User: The target is limonene-1,2-epoxide hydrolase from Pseudomonadota.

Target sequence: MSESGVRPEMTTNIQKVEAFVAAWNEGNAAHIIAAFAPDAIYHNIPMPAVEGKDQIAGTIQGLLAAMTEIDWRIMAIAQAGDGSVLTERVDAFVMGGQRISLPVMGIFEFRDGSIRRWADYFDLESYQRQLAGTTAAE

Starting nanobody, numbered sequentially along the chain: EVQLQASGGGLVQAGGSLRLSCAASRSLSDFILMGWYRQAPGKQRELVASINSEGITNYPDSVKGRFAISRDNAENTVYLQMNSLKPEDTAVYYCNTLDREVRFFWGQGTQVTVSS

Co-folded model of the target and the binder:
């Protein structure tokens, strides 16, 4: 069945995550923010969680204002039995003139077709060193 | 929470100079990256200058040699010295900082207008 006329309930959670990553690569803040449930949690695991769509929107807008040349790549993707989507990614972008390349493991939990929780696991010290420019990008 | 107070914008003739200031409510040692960005009407926000915790600076070619970012740790202030200003430098200028938890803080914009 062609997905060009896809009704929202026919789009898989894997497809939703793929579209979400594409929205980051396009710098499309509105599309990214629209994907979250009103009470969603955005959690970069080494950092405090951001709770609620309004707070998440502010965070996304701030990030996108500072990031250029965004090239997030999904290396592996799978759906768990509860409908959660797991990704292995390399998140590449430029920030403050520094080229960043960050391996990430992420989980996307869904409720009613929206992201209820997005959690990313990564090496915070590697990210900090790359942003500081004191170590070659990994 | 971090508060950033940007100032120093205004109207200047081409060839002139301005210095922008960004006063932070916390010690600059808390930040791994500090920077100035600008946004002209109809354009995307772009990096103008950055300085990291070790003092390493970065500039796009469009301003290199004309603009200089610096910091005063005693005053918790980041500066952007803008020399040899051109009409194409006209934009709203924003400062930002990035802490060790990679959280972004943005100051309010300050308008810079360069007349021909």
């Amino acid at each position: 069945m062609s997905e060009s006329g896809v009704r929202p309930e026919m789009t898989t959670n894997i497809q939703k995550v793929e579209a979400f990553v594409a929205a980051w690569n396009e710098g499309n803040a509105a599309h990214i923010i629209a994907a979250f449930a009103p009470d969603a949690i955005y959690h970069n695991i080494p950092m405090p969680a951001v709770e609620g769509k309004d707070q998440i929107a502010g965070t996304i807008q701030g990030l996108l204002a500072a990031m250029t040349e965004i090239d997030w790549r999904i290396m592996a993707i799978a759906q768990a039995g509860d409908g959660s989507v797991l990704t292995e990614r390399v998140d590449a972008f430029v920030m403050g003139g520094q080229r960043i390349s960050l391996p990430v493991m992420g989980i996307f939990e869904f409720r009613d077709g929206s992201i209820r929780r997005w959690a990313d696991y990564f090496d915070l010290e590697s990210y900090q060193r790359q942003l500081a420019g004191t170590t070659a990008a990994e | 929470e971090v508060q950033l107070q940007a100032s120093g914008g205004g109207l200047v003739q081409a060839g002139g100079s301005l210095r922008l200031s960004c006063a932070a409510s916390r010690s600059l040692s808390d930040f791994i990256l500090m920077g100035w960005y600008r946004q002209a009407p109809g354009k995307q926000r772009e990096l103008v200058a950055s300085i990291n915790s070790e003092g390493i600076t970065n500039y796009p070619d469009s301003v290199k040699g004309r603009f200089a970012i610096s910091r005063d740790n005693a005053e918790n202030t980041v500066y952007l010295q803008m020399n040899s200003l051109k009409p194409e430098d006209t934009a709203v200028y924003y400062c930002n900082t990035l802490d060790r938890e990679v959280r972004f803080f943005w100051g309010q914009g300050t308008q810079v207008t360069v007349s021909s």

Model: All structures here are predicted, and every binding outcome is computed from their interfaces rather than measured.

User: The first candidate is Glu101→Gln/Val102→Ala, in the binder's CDR3. Glu101 grazes the target's Met47, Pro48 and Gln128, while Val102 rests against its Met47, Tyr127 and Leu131. What happens?

Model: Predicted binding is essentially unchanged, so the starting design remains the current lead. Gln101 keeps the same light contacts, and Ala102 retains the target's Met47 and Tyr127 but loses Leu131. Neither the charge nor valine's extra bulk appears essential.

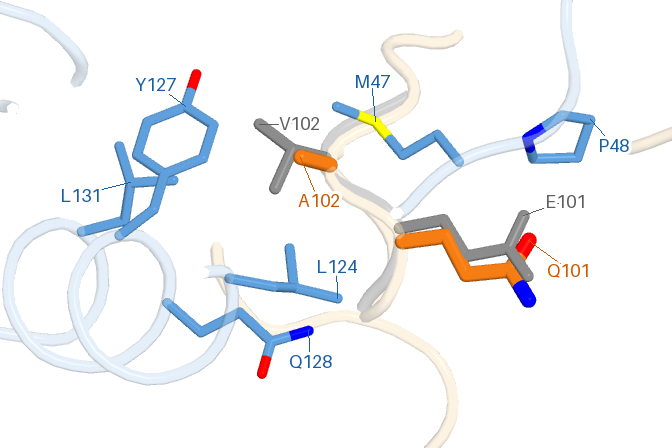
Glu101→Gln/Val102→Ala near the target's Met47, Tyr127 and Gln128, with old side chains gray, new ones orange and target residues blue. Here and below, any dashes link polar atoms that lie close in one sampled model; a bond that most other predictions lack is treated as absent in the text.

User: What about Arg100→Leu/Val102→Glu? Arg100 hydrogen-bonds through its backbone to the target's Gln128, and Val102 occupies that patch by Tyr127.

Model: Predicted affinity falls, and the binder has no reliable placement. Putting a carboxylate against a largely nonpolar patch could be costly, although the loss of arginine may also matter.

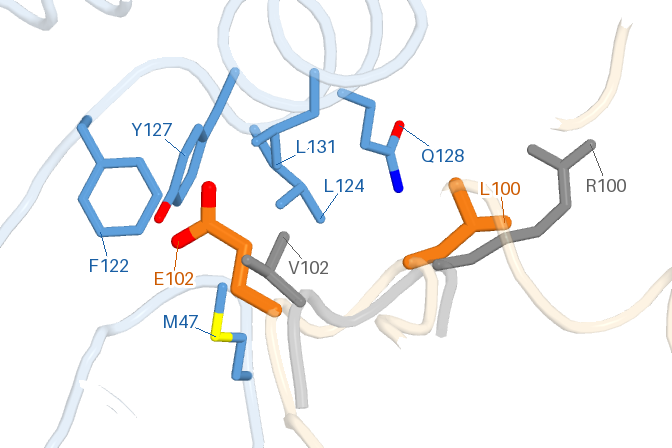
Arg100→Leu/Val102→Glu overlaid on the earlier pose, beside the target's Met47, Tyr127, Gln128 and Leu131.

User: In CDR2, Ser53 only brushes the target's Ala132. How does Ser53→Gly fare?

Model: It is predicted to be neutral. Gly53 makes no consistent contact with the target, suggesting that the serine side chain contributes little.

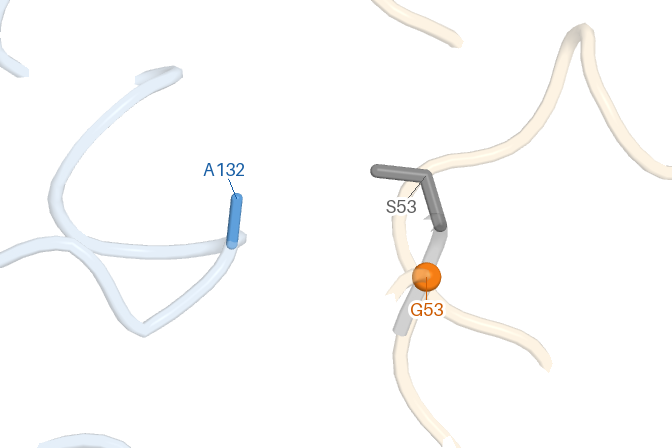
Ser53→Gly shown with the target's Ala132.

User: And Ile56→Tyr, also in CDR2? The isoleucine makes glancing contact with the target's Gly133.

Model: Predicted binding stays about the same. Despite its size, Tyr56 finds no lasting partner on the target, so this position probably lies outside the working interface.

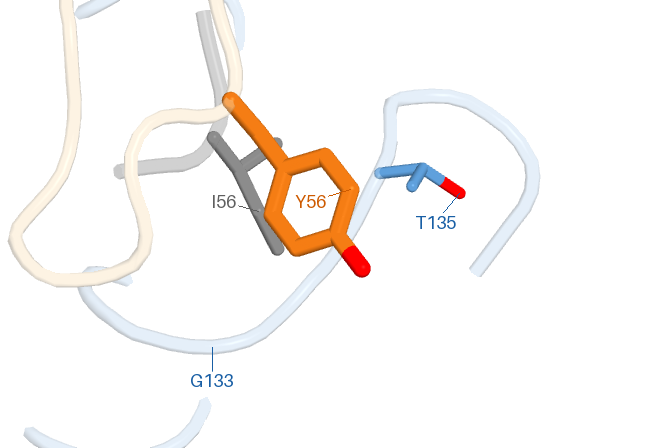
Ile56→Tyr shown with the target's Gly133 and Thr135.

User: Next is Leu33→Lys/Asn58→Asp. Leu33, in CDR1, lightly touches the target's Met95, Gly96 and Leu131, and Asn58, in CDR2, lies against its Gly97.

Model: The pair is predicted to be deleterious, and the binding geometry becomes uncertain. Both changes bring charge to places with no obvious countercharge. Shedding water there could be expensive, but the cost cannot be assigned to either one.

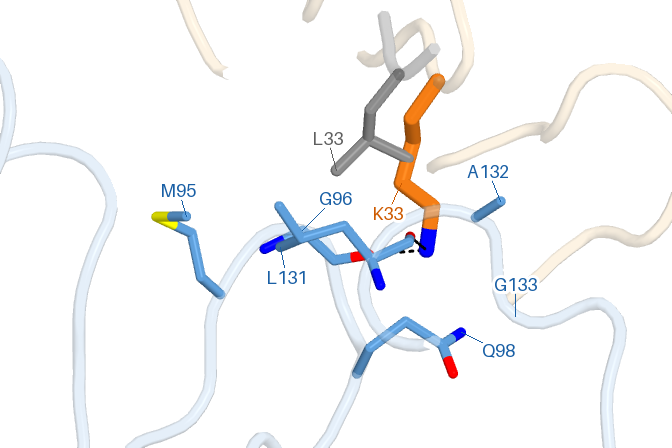
Leu33→Lys with the target's Met95, Gly96, Gln98 and Leu131.

User: What does Ser50→Phe/Glu101→Trp do? Ser50, in CDR2, sits against the target's Gly96 and hydrogen-bonds to its backbone. Glu101 skims the target's Met47, Pro48 and Gln128.

Model: Predicted binding is reduced, with no dependable arrangement of the complex. Either large ring might crowd the interface, and phenylalanine also lacks serine's hydrogen-bonding hydroxyl.

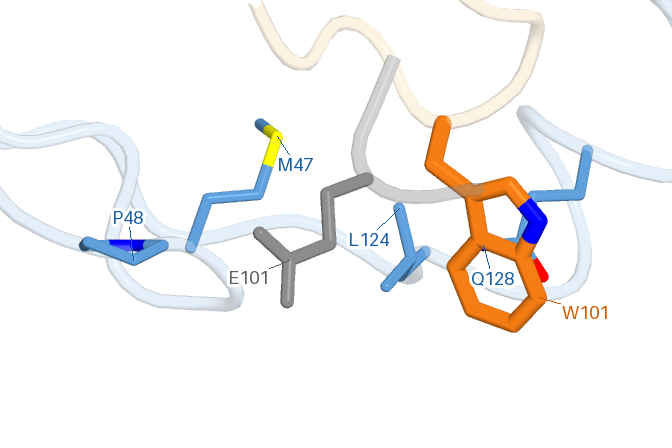
Glu101→Trp with the target's Met47, Pro48, Leu124 and Gln128.

User: And Ser50→Phe alone, replacing that same partner of the target's Gly96?

Model: Predicted affinity falls again, and the binder's position remains unresolved. This change is enough to do harm by itself, probably because a close approach to the target's backbone needs a small side chain. The effect of Trp101 alone remains unknown.

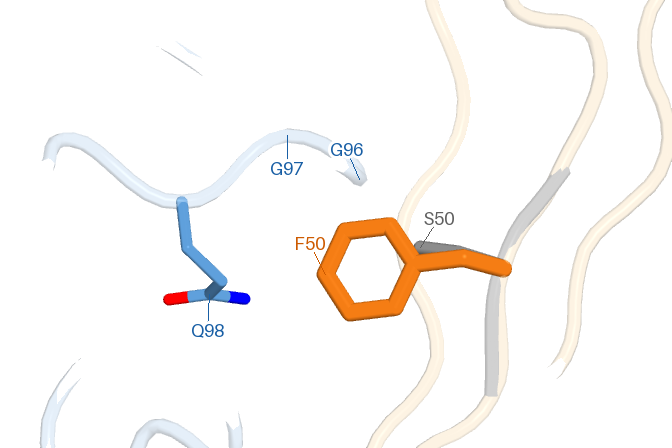
Ser50→Phe overlaid on the earlier pose, beside the target's Gly96, Gly97 and Gln98.

User: How about Leu33→Ile? The leucine has only faint contacts with the target's Met95, Gly96 and Leu131.

Model: This change is predicted to be neutral. Ile33 settles against the target's Leu131, but moving the branch in a nonpolar side chain of the same size brings no evident advantage.

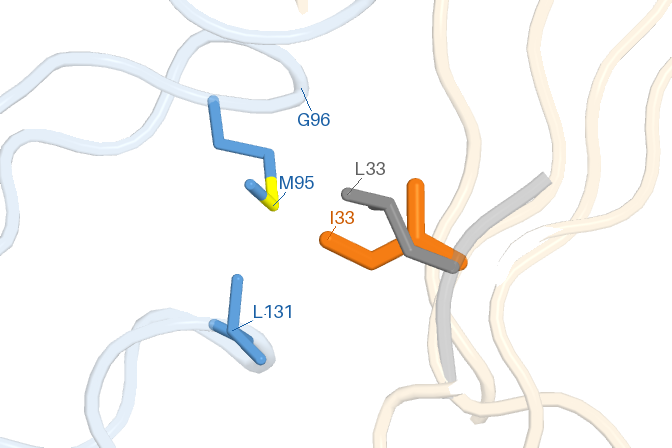
Leu33→Ile with the target's Met95, Gly96 and Leu131.

User: Consider Asn52→Tyr/Ser53→Arg in CDR2. Asn52 lies against the target's Ala132 and hydrogen-bonds to its backbone, while Ser53 just reaches the same residue.

Model: Predicted binding is reduced, and no trustworthy pose emerges. Asparagine's short amide suits the backbone at the end of a target helix, and tyrosine probably cannot reproduce that bond. The bulky, charged Arg53 may contribute too.

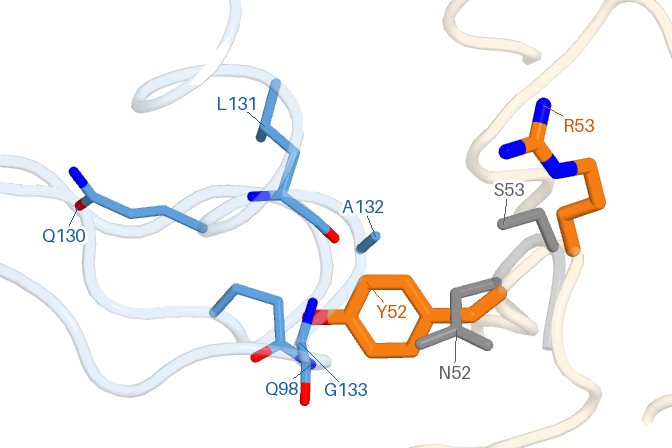
Asn52→Tyr/Ser53→Arg overlaid on the earlier pose, near the target's Leu131, Ala132 and Gly133.

User: Back in CDR3, what about Leu98→Met/Glu101→Gln? Leu98 leans on the target's Leu131, and Glu101 grazes its Met47, Pro48 and Gln128.

Model: Predicted affinity holds roughly steady. Met98 reaches the target's Met95 as well as Leu131, and Gln101 brushes its Met47, Leu124 and Gln128. The binder's Leu33 gains contact with the target's Gly96, and its Tyr37 with Ala65. However, the binder's Leu47 and Ser50 lose their hold on Gly96, hydrogen bond included, so gains and losses may cancel.

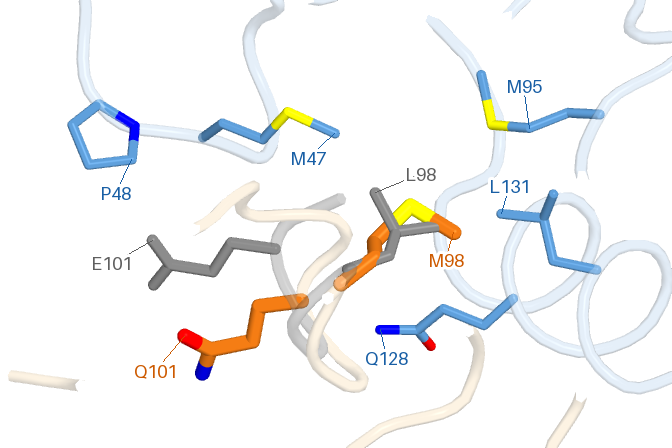
Leu98→Met/Glu101→Gln with the target's Met47, Met95, Gln128 and Leu131.

User: And Leu98→Asn/Glu101→Gln, again replacing the leucine against the target's Leu131 and the glutamate near its Met47?

Model: Predicted binding is improved, and this candidate becomes the current lead. Asn98 only grazes the target's Met95, while Gln101 lightly touches its Pro46, Met47, Pro48, Leu124 and Gln128. The binder's Ile32 adds contact with the target's Ala132.

Only position 98 differs from the previous candidate, so asparagine is preferred to methionine alongside Gln101. Its sparse contacts do not explain why, though it may let CDR3 settle differently.

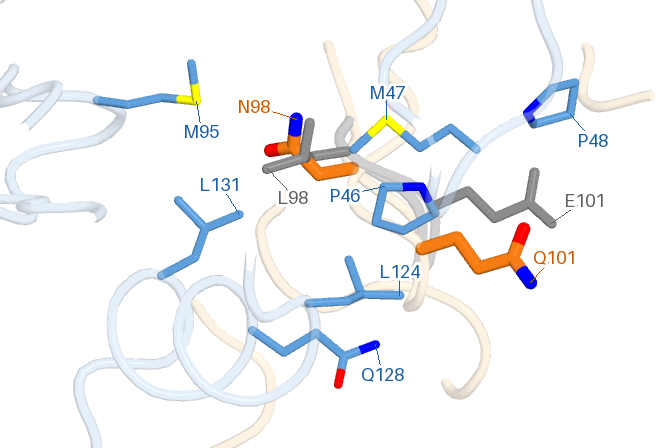
Leu98→Asn/Glu101→Gln with the target's Met47, Met95, Gln128 and Leu131.

User: On that lead, what follows from Ile32→Pro/Glu54→Asp? Ile32, in CDR1, contacts the target's Gln128, Leu131 and Ala132. Glu54, in CDR2, now scarcely reaches its Thr134.

Model: Predicted affinity falls sharply. Pro32 keeps only a faint contact with the target's Ala132, Asp54 has no stable partner, and the binder's Leu33 loses the target's Met95. Proline's short reach and constrained backbone plausibly pull CDR1 off the helix, though the two changes are not separated.

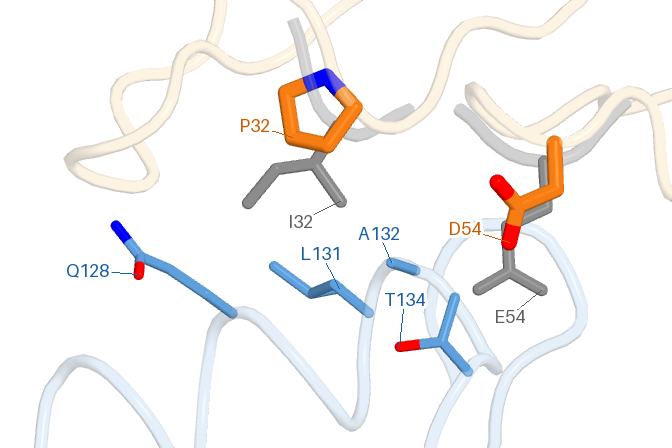
Ile32→Pro/Glu54→Asp with the target's Gln128, Leu131, Ala132 and Thr134.

User: What about Val102→Ala on the current lead? Here the valine touches the target's Met47, Leu124, Tyr127 and Leu131.

Model: The change is predicted to be beneficial and is carried forward with Asn98 and Gln101. Ala102 keeps only the target's Tyr127, but other binder residues engage: framework Tyr37 hydrogen-bonds to the backbone of Gly96, Arg103 meets Met47, and Phe104 reaches Gly62. The binder's Leu33 and Asn58 lose the target's Met95 and Gly97, respectively.

A smaller side chain may let the surrounding surface seat better. Context seems to matter, since Ala102 and Gln101 give no predicted gain when position 98 is leucine.

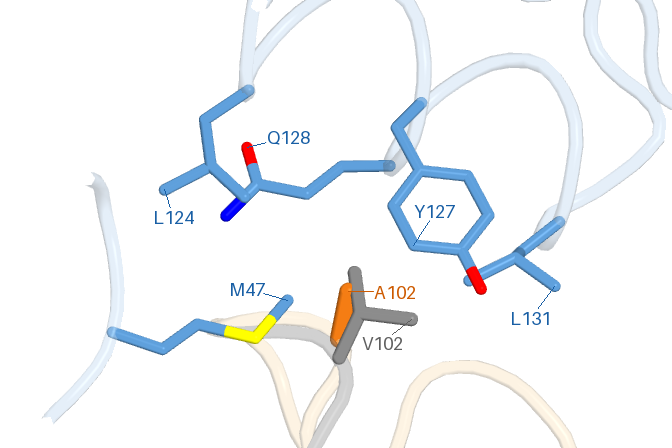
Val102→Ala with the target's Met47, Leu124, Tyr127 and Leu131.

User: Leu33 now rests on the target's Gly96. How does Leu33→Met turn out?

Model: Predicted binding is reduced. Met33 touches more of the target, adding Gln98 and Leu131 to Gly96, so the contacts do not account for the result. One possibility is that a flexible, unbranched chain fits less well than leucine or isoleucine.

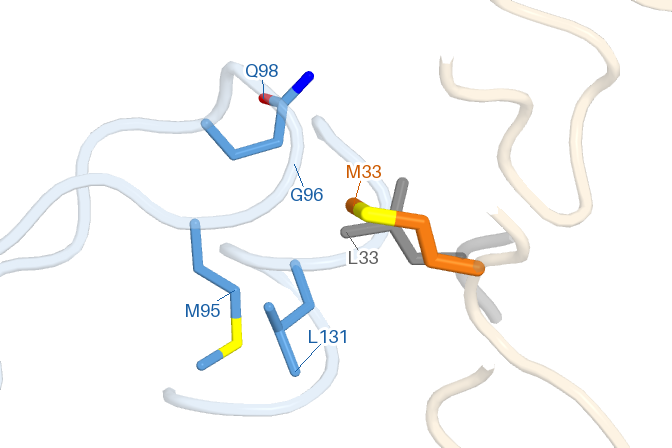
Leu33→Met with the target's Met95, Gly96, Gln98 and Leu131.

User: And Phe104→Trp in CDR3? The phenylalanine lies against the target's Gly62, Leu63, Ala66 and Met95.

Model: This is predicted to be strongly deleterious. Trp104 retains only the target's Leu63 and Met95. The binder's Asn98 loses Leu131 and its Arg103 loses Met47, although its Asn58 regains Gly97. The larger ring probably overfills this nonpolar site and displaces CDR3.

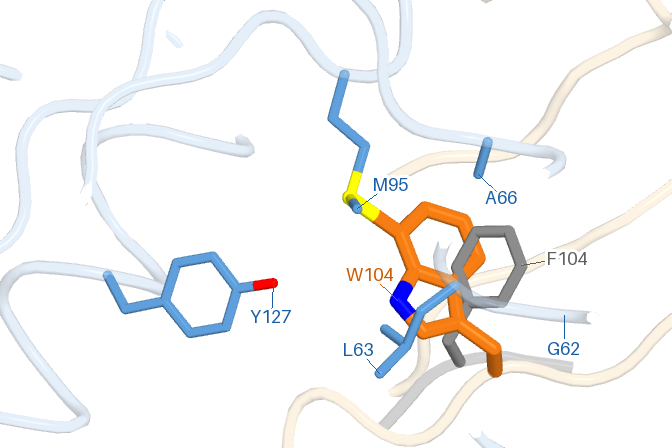
Phe104→Trp with the target's Gly62, Leu63, Ala66 and Met95.

User: What about Asn98→Ser/Arg103→Trp? In the current lead, Asn98 sits against the target's Leu131 and Arg103 against its Met47.

Model: Predicted affinity falls. Ser98 only skims the target's Leu131, and Trp103 contacts its Val50 instead of Met47. The binder's Phe104 loses Gly62, while its Leu33 and Asn58 recover Met95 and Gly97. This partly reverses the contact shifts seen with Ala102, hinting at a poorer fit that either change could cause.

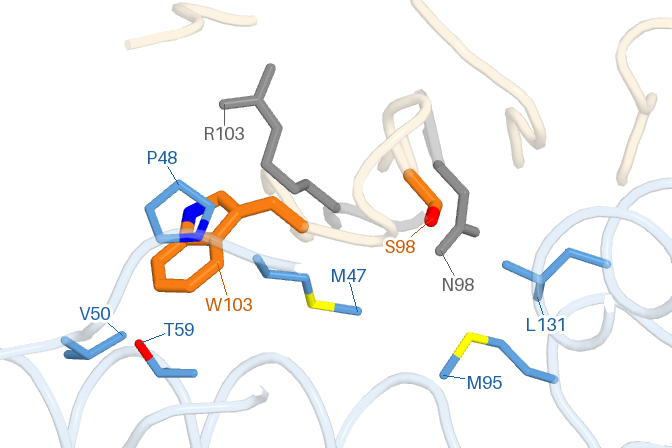
Asn98→Ser/Arg103→Trp with the target's Met47, Val50 and Leu131.

User: How does Ser50→Asn fare? The serine still nestles against the target's Gly96 and bonds to its backbone.

Model: Predicted binding is greatly reduced. Asn50 preserves the hydrogen bond but loses the snug packing. The binder's Asn52 also stops packing against the target's Ala132, as does its Asn98 against Leu131. Together with the phenylalanine result, this suggests a tight size limit, even for a residue able to form the bond.

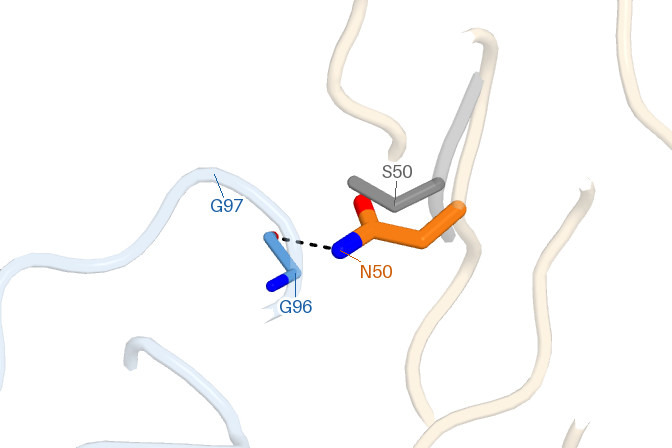
Ser50→Asn with the target's Gly96 and Gly97.

User: And Ile32→Leu/Phe104→Leu? Ile32 currently contacts the target's Gln128 and Leu131, and Phe104 its Gly62, Leu63, Ala66 and Met95.

Model: Predicted affinity rises substantially, making this the current lead. Leu32 adds the target's Ala132 to Gln128 and Leu131, while Leu104 keeps just Leu63 and Ala66. The binder's Glu54 now packs against the target's Thr134, and its Asn58 against Gly97.

Leucine may follow the helix surface better at 32 and ease crowding at 104, consistent with tryptophan's poor showing there. Neither change appears alone, so the credit belongs to the pair.

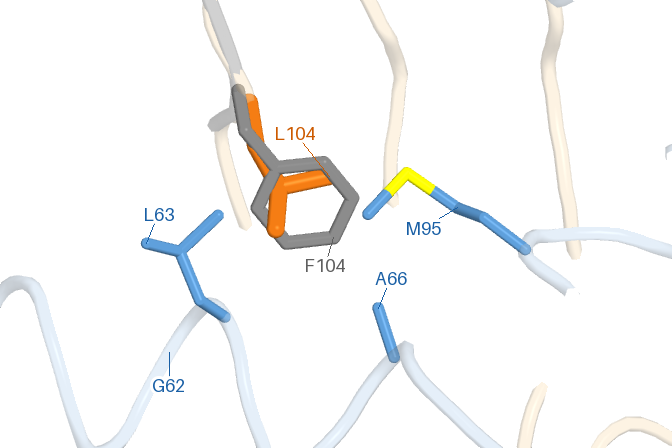
Phe104→Leu with the target's Gly62, Leu63, Ala66 and Met95.

User: Which design is best overall?

Model: That candidate, carrying Ile32→Leu/Leu98→Asn/Glu101→Gln/Val102→Ala/Phe104→Leu. Its predicted binding is greatly improved over the start, and its interface is modelled with confidence.

Its sequence is: EVQLQASGGGLVQAGGSLRLSCAASRSLSDFLLMGWYRQAPGKQRELVASINSEGITNYPDSVKGRFAISRDNAENTVYLQMNSLKPEDTAVYYCNTNDRQARLFWGQGTQVTVSS

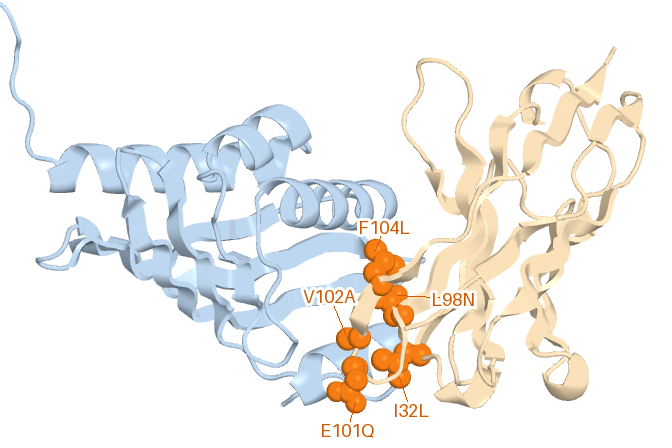
The whole final complex, with the target pale blue, the binder pale orange and side chains that differ from the start as orange spheres.

User: What does this target want from a binder?

Model: The predictions favor compact side chains that fit closely, with hydrogen bonds to the target's backbone, in three areas.

At the target's Gly96–Gly97 loop, they favor a small serine at binder position 50, bonding to Gly96 alongside Tyr37. The binder's Leu33, Leu47 and Asn58 pack around this loop, and a branched nonpolar residue seems to suit 33.

Along the target helix bearing Tyr127, Gln128, Leu131 and Ala132, they favor leucine at binder position 32 and a small alanine at 102, in combination with Asn98 and Gln101. The binder's Asn52 bonds to the backbone of Ala132, and the backbone of its Arg100 bonds to Gln128. Nearby, its Arg103 covers the target's Met47.

On the target's Gly62–Ala66 helix, they favor a medium nonpolar residue at binder position 104, with Leu104 supported only in combination with Leu32. Framework residues Tyr37, Arg45 and Trp106 complete this contact, with Trp106 bonding to the backbone of Gly62, though none of the three is varied.

The predictions argue against enlarging Ser50, against tryptophan at 104 and against methionine at 33. Evidence from paired changes also cautions against proline at 32, new charges at 33, 58 or 102, and bulky rings at 52 or 103. Positions 53 and 56 appear to contribute little. Extra contacts at one residue are a poor guide here, because the predicted gains come with a better fit among its neighbours.